How does a small antibody domain grip a patch that is acidic, basic and greasy all at once? The DUF1918 domain-containing protein from Streptomyces poses that problem. At the site studied here, acids D79, D81, D83 and D95 share the surface with basic R66 and K89, while F77, F85, V87 and W98 offer hydrophobic and aromatic faces. A binder has to answer each charge and still cover the greasy parts.

The target reads: MQFKQGDKVICTLDGLEVEVEFGPVVSSVGNPSYLVKWSDGRSSLVWVGDLEPAPRFKVGQEVLYRDRAVELVSGPFLDSDGDLFWVVKGEKAHDQAWEMYMENV

The binder is a nanobody, a single domain that makes contact through three loops (CDR1 to CDR3) and part of its framework. Residues are numbered sequentially along each chain, not by an antibody scheme.

The starting nanobody, and first parent sequence, reads: QVQLQESGGGLVQAGGSLRLSCAASGTTSRISNMGWYRQAPGKEREFVATILKDGKAYYADSVKGRFTISRDNAKNTVYLQMNSLKPEDTAVYYCAVNERGRDSTFYWGQGTQVTVSS

Backbone model:
């Protein structure tokens, strides 16, 4: 799981959304961390294991997935690589789609 | 190409149990998530459960606590243990698998009928 500057993520220690400012930073013990900033302006290094990607979308929202309009039906879910995916409503049946390939309509 | 074969459907009384199986064959090296969907008469197909390669599972709210999804990666087979069945669980159950990627492909089985009588 890797994050970039500006990414919105969830700190699982407090359940709050934070923004990635810098990282990863790998300590001498090999625990990668990111410098993150809370909405109150506080910043701290947080171990990558205590961060999850913040979803950009909500159930019921229509999004573009590879130039197709789909509705988000269930999710978000984390895959084994730490990437968000959703069950989406396609033309005839539900599919699964990864958020990284989604755009606002 | 991936081919999916479901089995284990049938008629069962309310409160009973069934176990569905689905074996994937063909070019299976890229399979990521495996799962189950269902379609009742007159309704749209709906998500039931999905299981990741590492064994993490997600469920629709309507089946949580009653259904358990599992998989055998060596056999490329996914299972659905259905307990405490209700008449509203009556549907054709479809196995589905996907490949992770930008052009991810979603493969469907032909379905197996589950009928729960009261």
């Amino acid at each position: 799981m890797q994050f970039k500057q500006g990414d919105k993520v969830i700190c699982t220690l407090d359940g709050l959304e934070v923004e990635v400012e810098f990282g990863p930073v790998v300590s001498s013990v090999g625990n990668p961390s990111y410098l993150v900033k809370w909405s109150d302006g506080r910043s701290s290094l947080v171990w990558v294991g205590d961060l999850e990607p913040a979803p950009r979308f909500k159930v019921g929202q229509e999004v573009l997935y590879r130039d197709r309009a789909v509705e988000l039906v269930s999710g978000p879910f984390l895959d084994s690589d730490g990437d968000l995916f959703w069950v989406v409503k396609g033309e005839k049946a539900h599919d699964q789609a990864w958020e990284m390939y989604m755009e606002n309509v | 190409q991936v081919q999916l074969q479901e089995s284990g459907g049938g008629l069962v009384q309310a409160g009973g149990s069934l176990r569905l199986s689905c074996a994937a064959s063909g070019t299976t090296s890229r399979i990521s998530n495996m799962g189950w969907y269902r379609q009742a008469p007159g309704k749209e197909r709906e998500f039931v459960a999905t299981i990741l390669k590492d064994g993490k599972a997600y469920y629709a709210d309507s089946v949580k606590g009653r259904f358990t999804i599992s998989r055998d990666n060596a056999k490329n087979t996914v299972y659905l243990q259905m307990n405490s069945l209700k008449p509203e669980d009556t549907a054709v159950y479809y196995c589905a698998v996907n490949e992770r990627g930008r052009d991810s492909t979603f493969y469907w089985g032909q379905g197996t009928q589950v009928t729960v009588s009261s």

How are the swaps judged? Each effect is inferred from how a structure prediction model scores the interface, so poses and outcomes alike are computed, not measured.

## S32D

Hey, S32D in CDR1: good idea or bad idea for binding?

In the parent sequence, S32 only grazes the target's W98. The swap puts a negative charge there. Bad idea: predicted binding drops sharply. The model gives no reliable placement for D32, so its contacts can't be read. A likely reason is charge, since the target's acidic D79 is nearby.

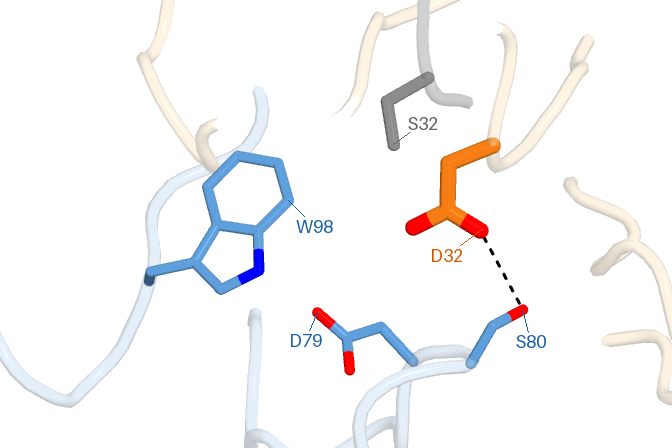
S32D, with the old side chain in gray, the new one in orange and the target's D79, S80 and W98 in blue. Throughout, dashed lines are the polar contacts of just the one model drawn; the text counts only contacts that most of the models share.

## R100L with S104G

Would ordering R100L plus S104G, both in CDR3, give a better binder than the parent sequence?

R100 forms salt bridges with the target's D79, D81 and D83 and rests against W98; S104 has only a loose contact with Y65. No, a worse binder is predicted. Neither new residue is placed reliably. Leucine cannot pair with three acids, which probably hurts, though S104G may contribute.

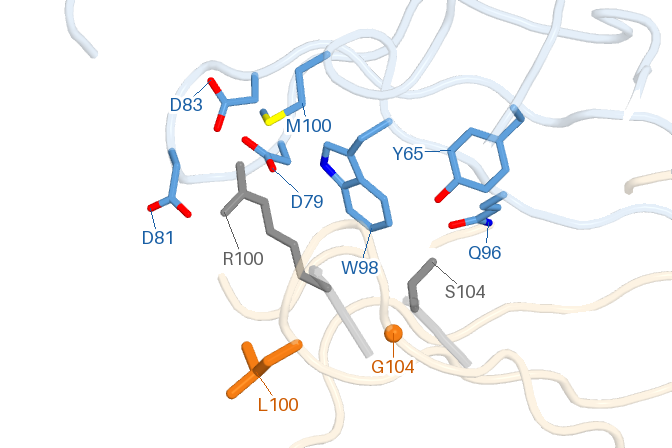
R100L and S104G laid onto the earlier design's pose, near the target's Y65, D79, D81, D83 and W98.

## E99W

Is the E99W variant predicted to be the better binder here?

E99 sits in CDR3 beside R100 but holds no lasting contact with the target. The swap trades a charged side chain for a large aromatic one. No, it is predicted worse. W99 has no dependable position in the model, and the contacts don't explain the loss.

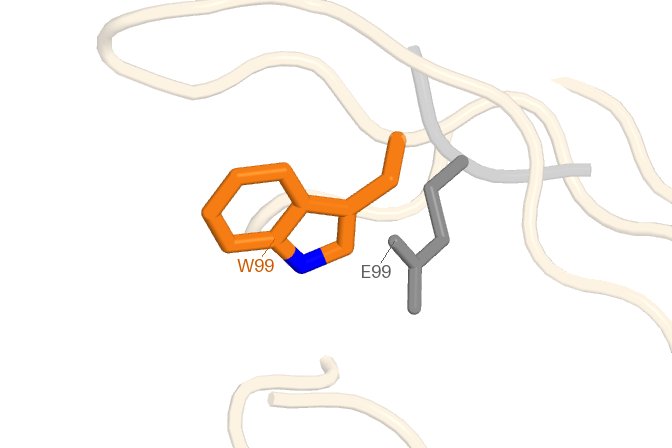
E99W in CDR3, where no target residue is close enough to be drawn.

## N33S, R100Y and F106H

Briefly: N33S in CDR1, with R100Y and F106H in CDR3, and binding?

N33 hydrogen-bonds to the target's Q96, R100 bridges the three acids, and F106 lies against D95 and Q96. The trio impairs predicted binding. None of the new side chains is modelled confidently. Losing the positive charge at 100 is a plausible cause, but three swaps together can't be told apart.

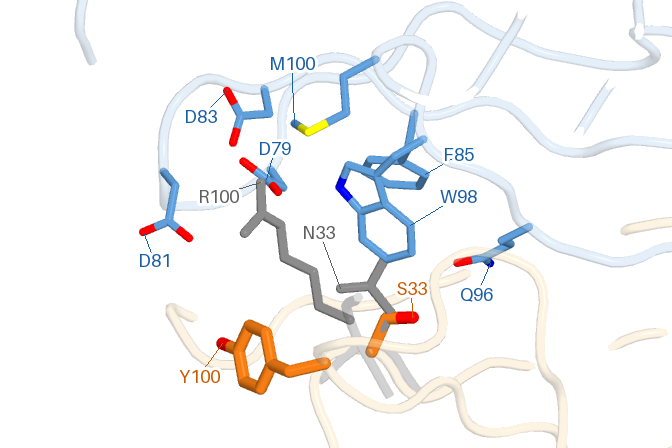
N33S and R100Y laid onto the earlier design's pose, near the target's D79, D81, D83, F85, Q96 and W98.

## Y58F

Is the Y58F variant worth synthesizing if the goal is a binder with higher predicted affinity?

Y58, in CDR2, covers the target's F77 and F85 and hydrogen-bonds to the backbone of L78. Phenylalanine keeps the ring and drops the hydroxyl. No, it probably binds worse, by this prediction. F58's own contacts are uncertain, but the missing hydroxyl, and the hydrogen bond it allowed, is the natural suspect.

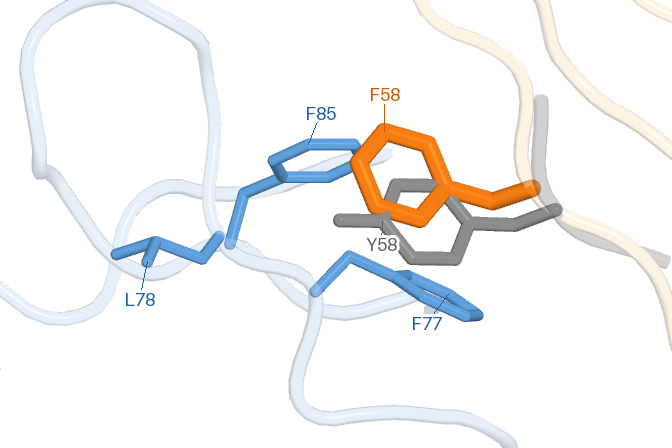
Y58F beside the target's F77, L78 and F85.

## N98Y with R100K

Hey, N98Y plus R100K in CDR3: good idea or bad idea for binding?

N98 hydrogen-bonds to the target's Q96 and touches W98, while R100 bridges D79, D81 and D83. Good idea: predicted affinity rises, and this variant becomes the parent sequence. Y98 now lies against Q96, and K100 keeps all three salt bridges. Lysine preserves the charge the acids call for, but the pair doesn't show which swap brings the gain.

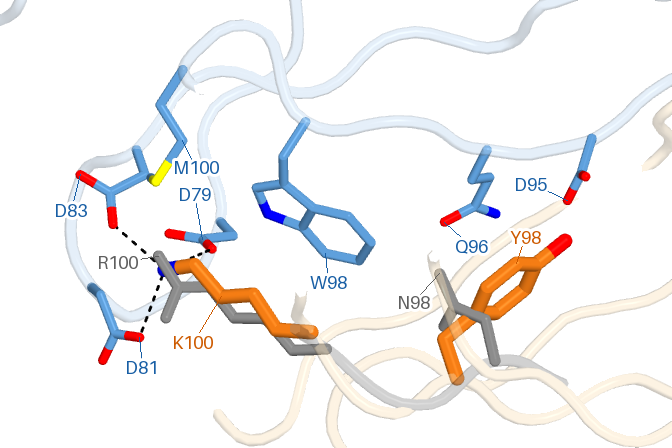
N98Y and R100K near the target's D79, D81, D83, D95, Q96 and W98.

## Y98T

Would ordering Y98T give a better binder than the new parent sequence?

Y98 leans on the target's Q96. Threonine is smaller, still polar, and has no ring. No, an equivalent binder is predicted, so Y98 stays. T98 hydrogen-bonds to Q96 and touches W98, which may make up for the lost bulk.

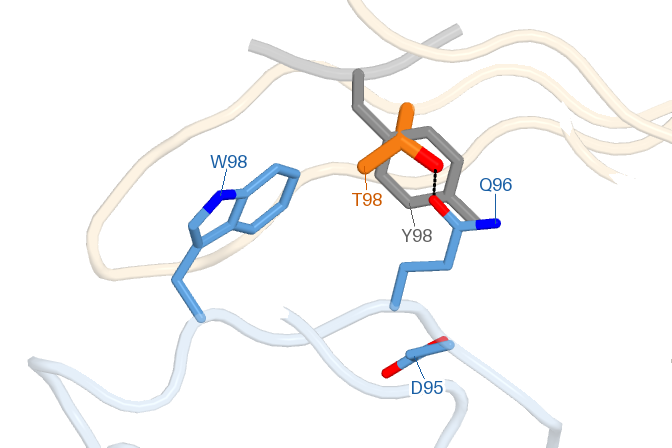
Y98T near the target's D95, Q96 and W98.

## D54E, Y98L and G101L

Is the variant with D54E in CDR2 and Y98L and G101L in CDR3 predicted to be the better binder?

D54 hydrogen-bonds to the target's S80 through both side chain and backbone, Y98 lies on Q96, and G101 makes a backbone hydrogen bond to Y65. No, it is predicted worse. E54 keeps only the side-chain bond to S80, L98 moves onto W98, and L101 merely brushes Y101. The lost backbone bonds may matter, but the swaps can't be separated.

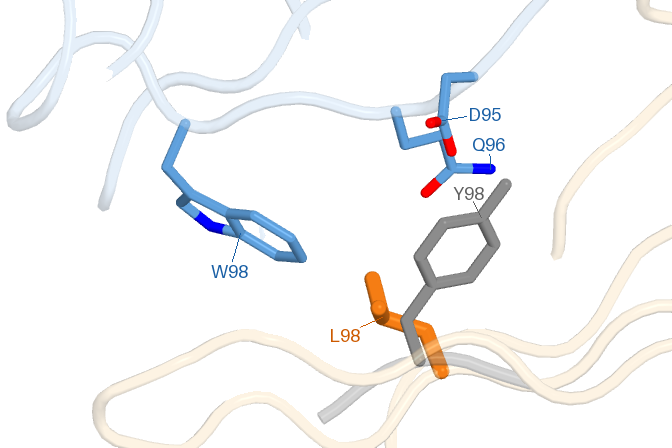
Y98L near the target's D95, Q96 and W98.

## L52N, K100L and D103W

Briefly: L52N in CDR2, with K100L and D103W in CDR3, and binding?

L52 covers the target's D79 and F85, K100 bridges the three acids, and D103 forms a salt bridge with R66. The trio strongly impairs predicted binding. No new contact can be read with confidence. Two charged partners vanish at once, a likely part of the damage, though L52N is mixed in.

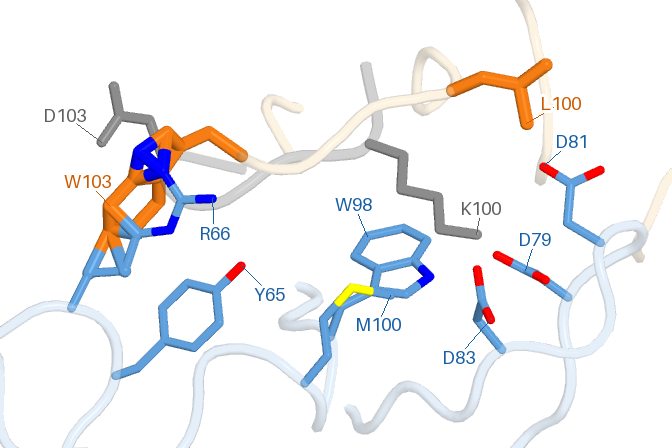
K100L and D103W near the target's Y65, R66, D79, D81, D83 and W98.

## N33H, Y58S and S104H

Is the variant with N33H, Y58S and S104H worth synthesizing for a gain in predicted affinity?

N33 hydrogen-bonds to the target's Q96 and touches W98, Y58 covers F77 and F85, and S104 hydrogen-bonds to Y65. No, it probably binds much worse, the model suggests. All three replacements lack a trustworthy pose. Serine at 58 gives up the aromatic ring, a plausible cost, but no swap is tested alone.

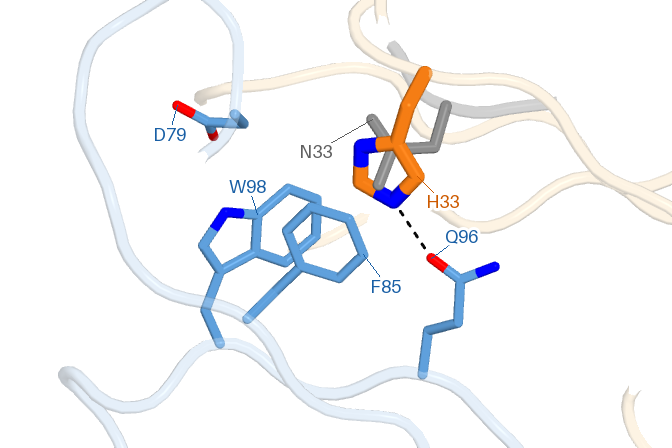
N33H near the target's D79, F85, Q96 and W98.

## Y58V, Y98N and S104V

Hey, Y58V, Y98N and S104V together: good idea or bad idea for binding?

Y58 spans the target's F77 and F85 and bonds to L78's backbone, Y98 lies on Q96, and S104 hydrogen-bonds to Y65. Bad idea; predicted binding drops. V58 reaches only F77, while N98 and V104 both settle on W98. Valine can't supply the ring or hydroxyl of Y58, nor the hydrogen bond of S104, so either could be to blame.

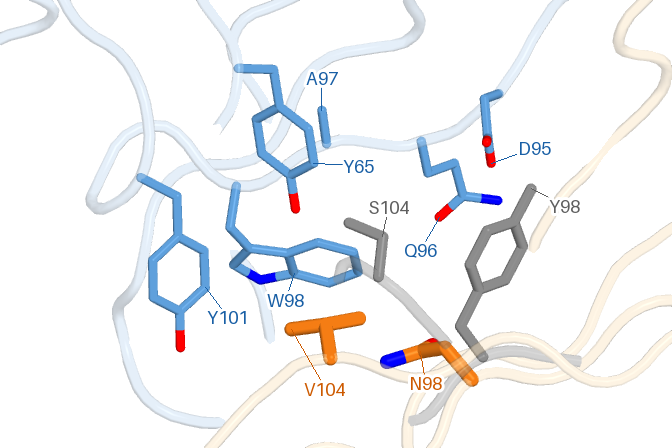
Y98N and S104V near the target's Y65, D95, Q96, W98 and Y101.

## Y98E

Would ordering Y98E give a better binder than the parent sequence?

Y98 lies against the target's Q96, with acidic D95 next door. The swap adds a negative charge. No, a far worse binder is predicted. E98 even gains contacts, hydrogen-bonding to Q96's backbone and touching W98. Repulsion from D95 probably outweighs them.

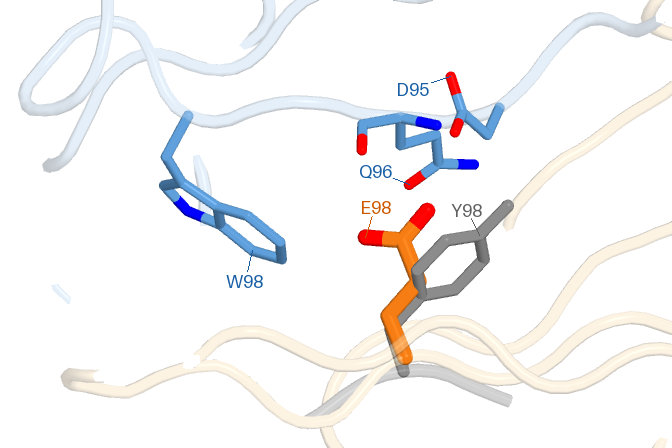
Y98E near the target's D95, Q96 and W98.

## L52T

Is the L52T variant predicted to be the better binder here?

L52, in CDR2, rests on the target's D79 and F85. Threonine is smaller and carries a hydroxyl. Yes, it is predicted better, and it becomes the parent sequence. T52 still touches both residues, and the binder's K56 now hydrogen-bonds to D79's backbone. A more polar side chain may simply sit better beside an acid.

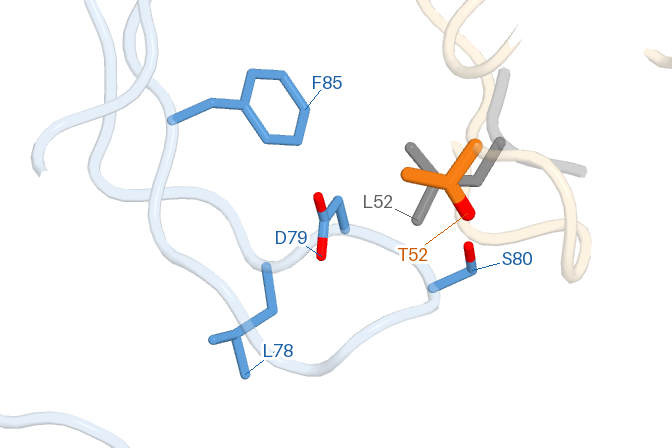
L52T near the target's L78, D79, S80 and F85.

## D103G

Briefly: D103G and binding?

D103, in CDR3, forms a salt bridge with the target's R66. Glycine has no side chain to replace it. No real effect is predicted, so the parent sequence stands. G103 only skims Y65 and R66. The salt bridge seems to add little here, perhaps because stripping water from two charged groups costs about as much as their pairing returns.

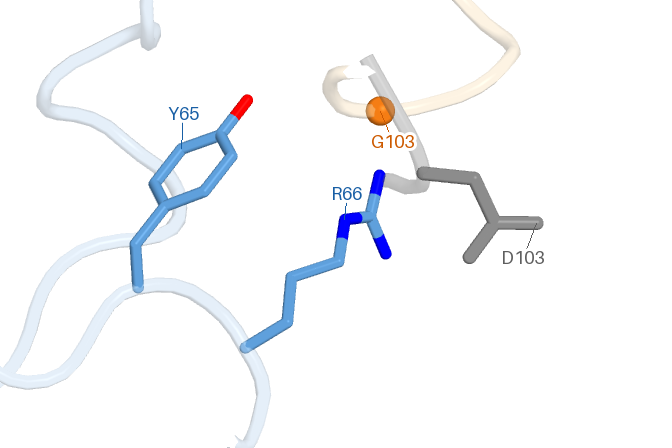
D103G near the target's Y65 and R66.

## K100Y

Is the K100Y variant worth synthesizing if the goal is stronger predicted binding?

K100 bridges the target's D79, D81 and D83 and touches W98. Tyrosine brings a ring but no positive charge. No, it probably binds worse, according to the model. Y100 makes only slight contact with D81, and Y98 loses a hydrogen bond to D95. With this swap alone, the missing charge is the likeliest reason.

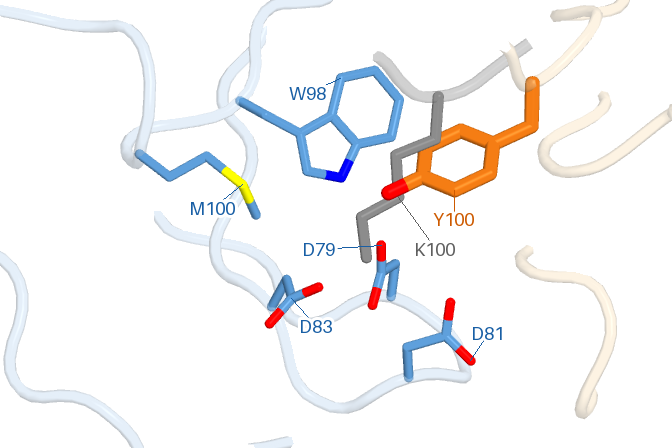
K100Y near the target's D79, D81, D83, W98 and M100.

## T50G, D103G and F106S

Hey, T50G in CDR2 with D103G and F106S in CDR3: good idea or bad idea for binding?

T50 touches the target's F85 and hydrogen-bonds to Q96, D103 bridges R66, and F106 lies on D95. Good idea: predicted affinity rises, and this variant becomes the parent sequence. G50 and S106 hold no steady contact, while G103 makes a backbone hydrogen bond to R66. Elsewhere, Y37 reaches D95. Smaller side chains may let the neighbors settle closer, but the credit can't be divided.

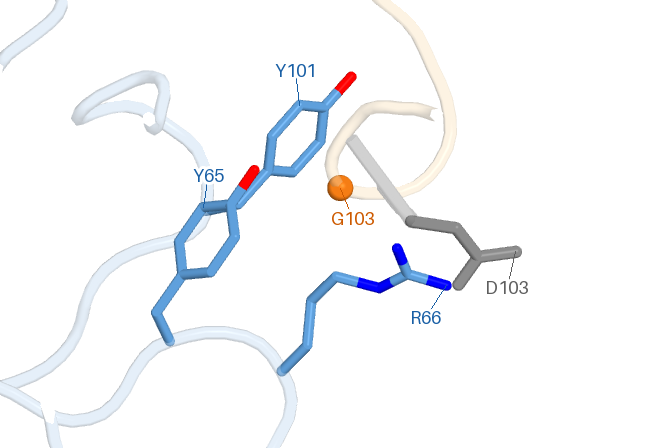
D103G near the target's Y65, R66 and Y101.

## K100Y with G101T

Would ordering K100Y plus G101T give a better binder than the parent sequence?

K100 still bridges the three acids, and G101 makes a backbone hydrogen bond to the target's Y101. No, a worse binder is predicted. Y100 rests on D81 alone, and T101 finds no lasting contact. The lost positive charge again looks costly; G101T's share is unknown.

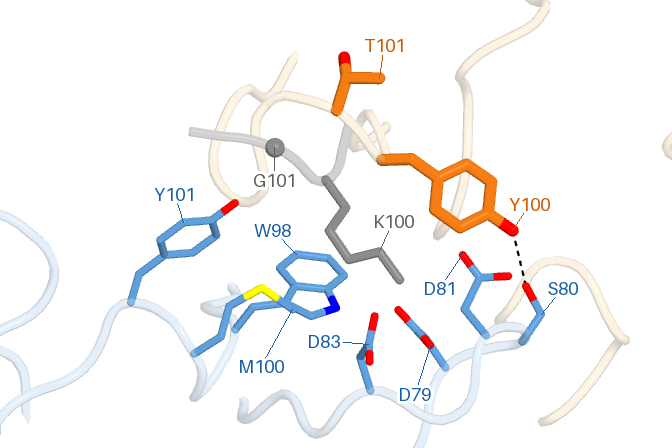
K100Y and G101T near the target's D79, D81, D83, W98 and Y101.

## D54L, Y98D and G103Q

Is the variant with D54L, Y98D and G103Q predicted to be the better binder?

D54 touches the target's S80, Y98 hydrogen-bonds to D95 and covers Q96 and W98, and G103 bonds to R66 through its backbone. No, it is predicted far worse. L54 stays on S80, Q103 barely meets Y65, and D98 sits close to D95. Two negative charges side by side should repel, though the other swaps may add to the loss.

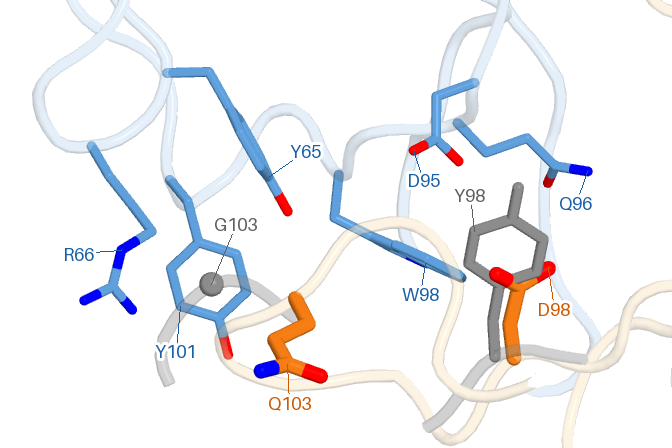
Y98D and G103Q near the target's Y65, R66, D95, Q96 and W98.

## Y98S

Briefly: Y98S and binding?

Y98 hydrogen-bonds to the target's D95 and lies on Q96 and W98. Serine is far smaller but still polar and uncharged. No effect is predicted, so Y98 stays. S98 keeps only W98, while K100 picks up contacts with D83 and M100, which may compensate.

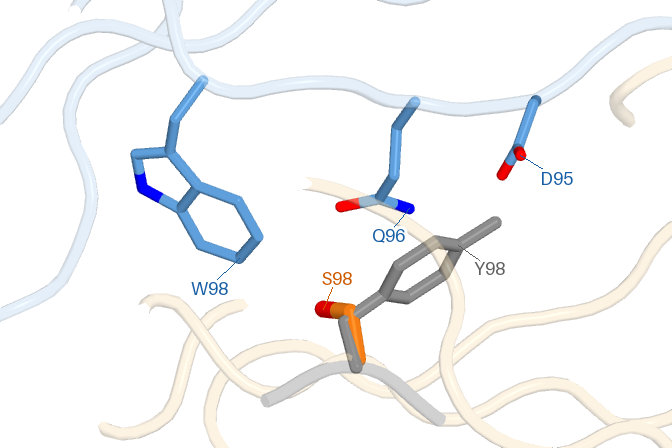
Y98S near the target's D95, Q96 and W98.

## Where the sequence ends up

Which design is best overall? It is the variant that brought in T50G, D103G and F106S, on top of N98Y, R100K and L52T. It is predicted to bind far better than the starting nanobody, with moderate confidence in its modelled interface.

The final sequence reads: QVQLQESGGGLVQAGGSLRLSCAASGTTSRISNMGWYRQAPGKEREFVAGITKDGKAYYADSVKGRFTISRDNAKNTVYLQMNSLKPEDTAVYYCAVYEKGRGSTSYWGQGTQVTVSS

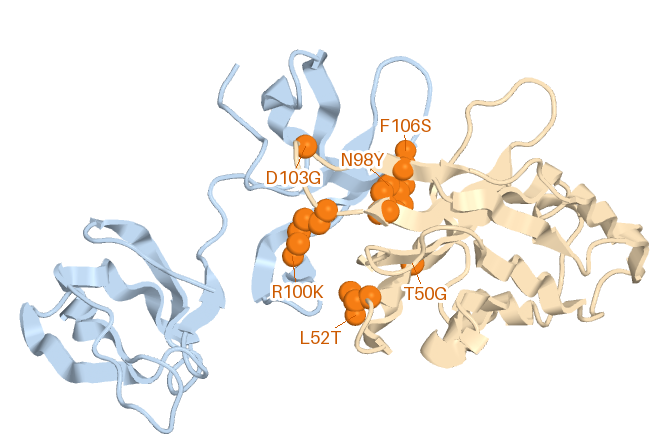
The whole final complex, with the target in pale blue, the binder in pale orange and the side chains that differ from the start as orange spheres.

## What does this target want from a binder?

The predictions favor a positive charge at binder position 100, facing the target's D79, D81 and D83. Lysine serves there in the best design, and every variant with leucine or tyrosine at 100 fares worse, including K100Y alone.

They favor tyrosine at 58, for its ring over F77 and F85 and its hydroxyl; Y58F alone is enough to weaken predicted binding. At 52, threonine beats leucine beside D79 and F85.

Position 98 is more forgiving. Tyrosine, threonine and serine look equivalent, but acids beside D95 are best avoided: Y98E fares badly alone, and Y98D does so in company. An acid at 32 also looks harmful.

At 103, the salt bridge to R66 appears dispensable, and glycine is acceptable. Small residues at 50 and 106 are compatible with the best design, though their separate effects are untested. N33, D54, G101 and S104 are best left alone for now: variants that change them do worse, but always alongside other swaps. In the framework, E44 pairs with K89, and Y37, R45 and F47 gather around H94; none of these was varied, so their importance is inferred from contacts only.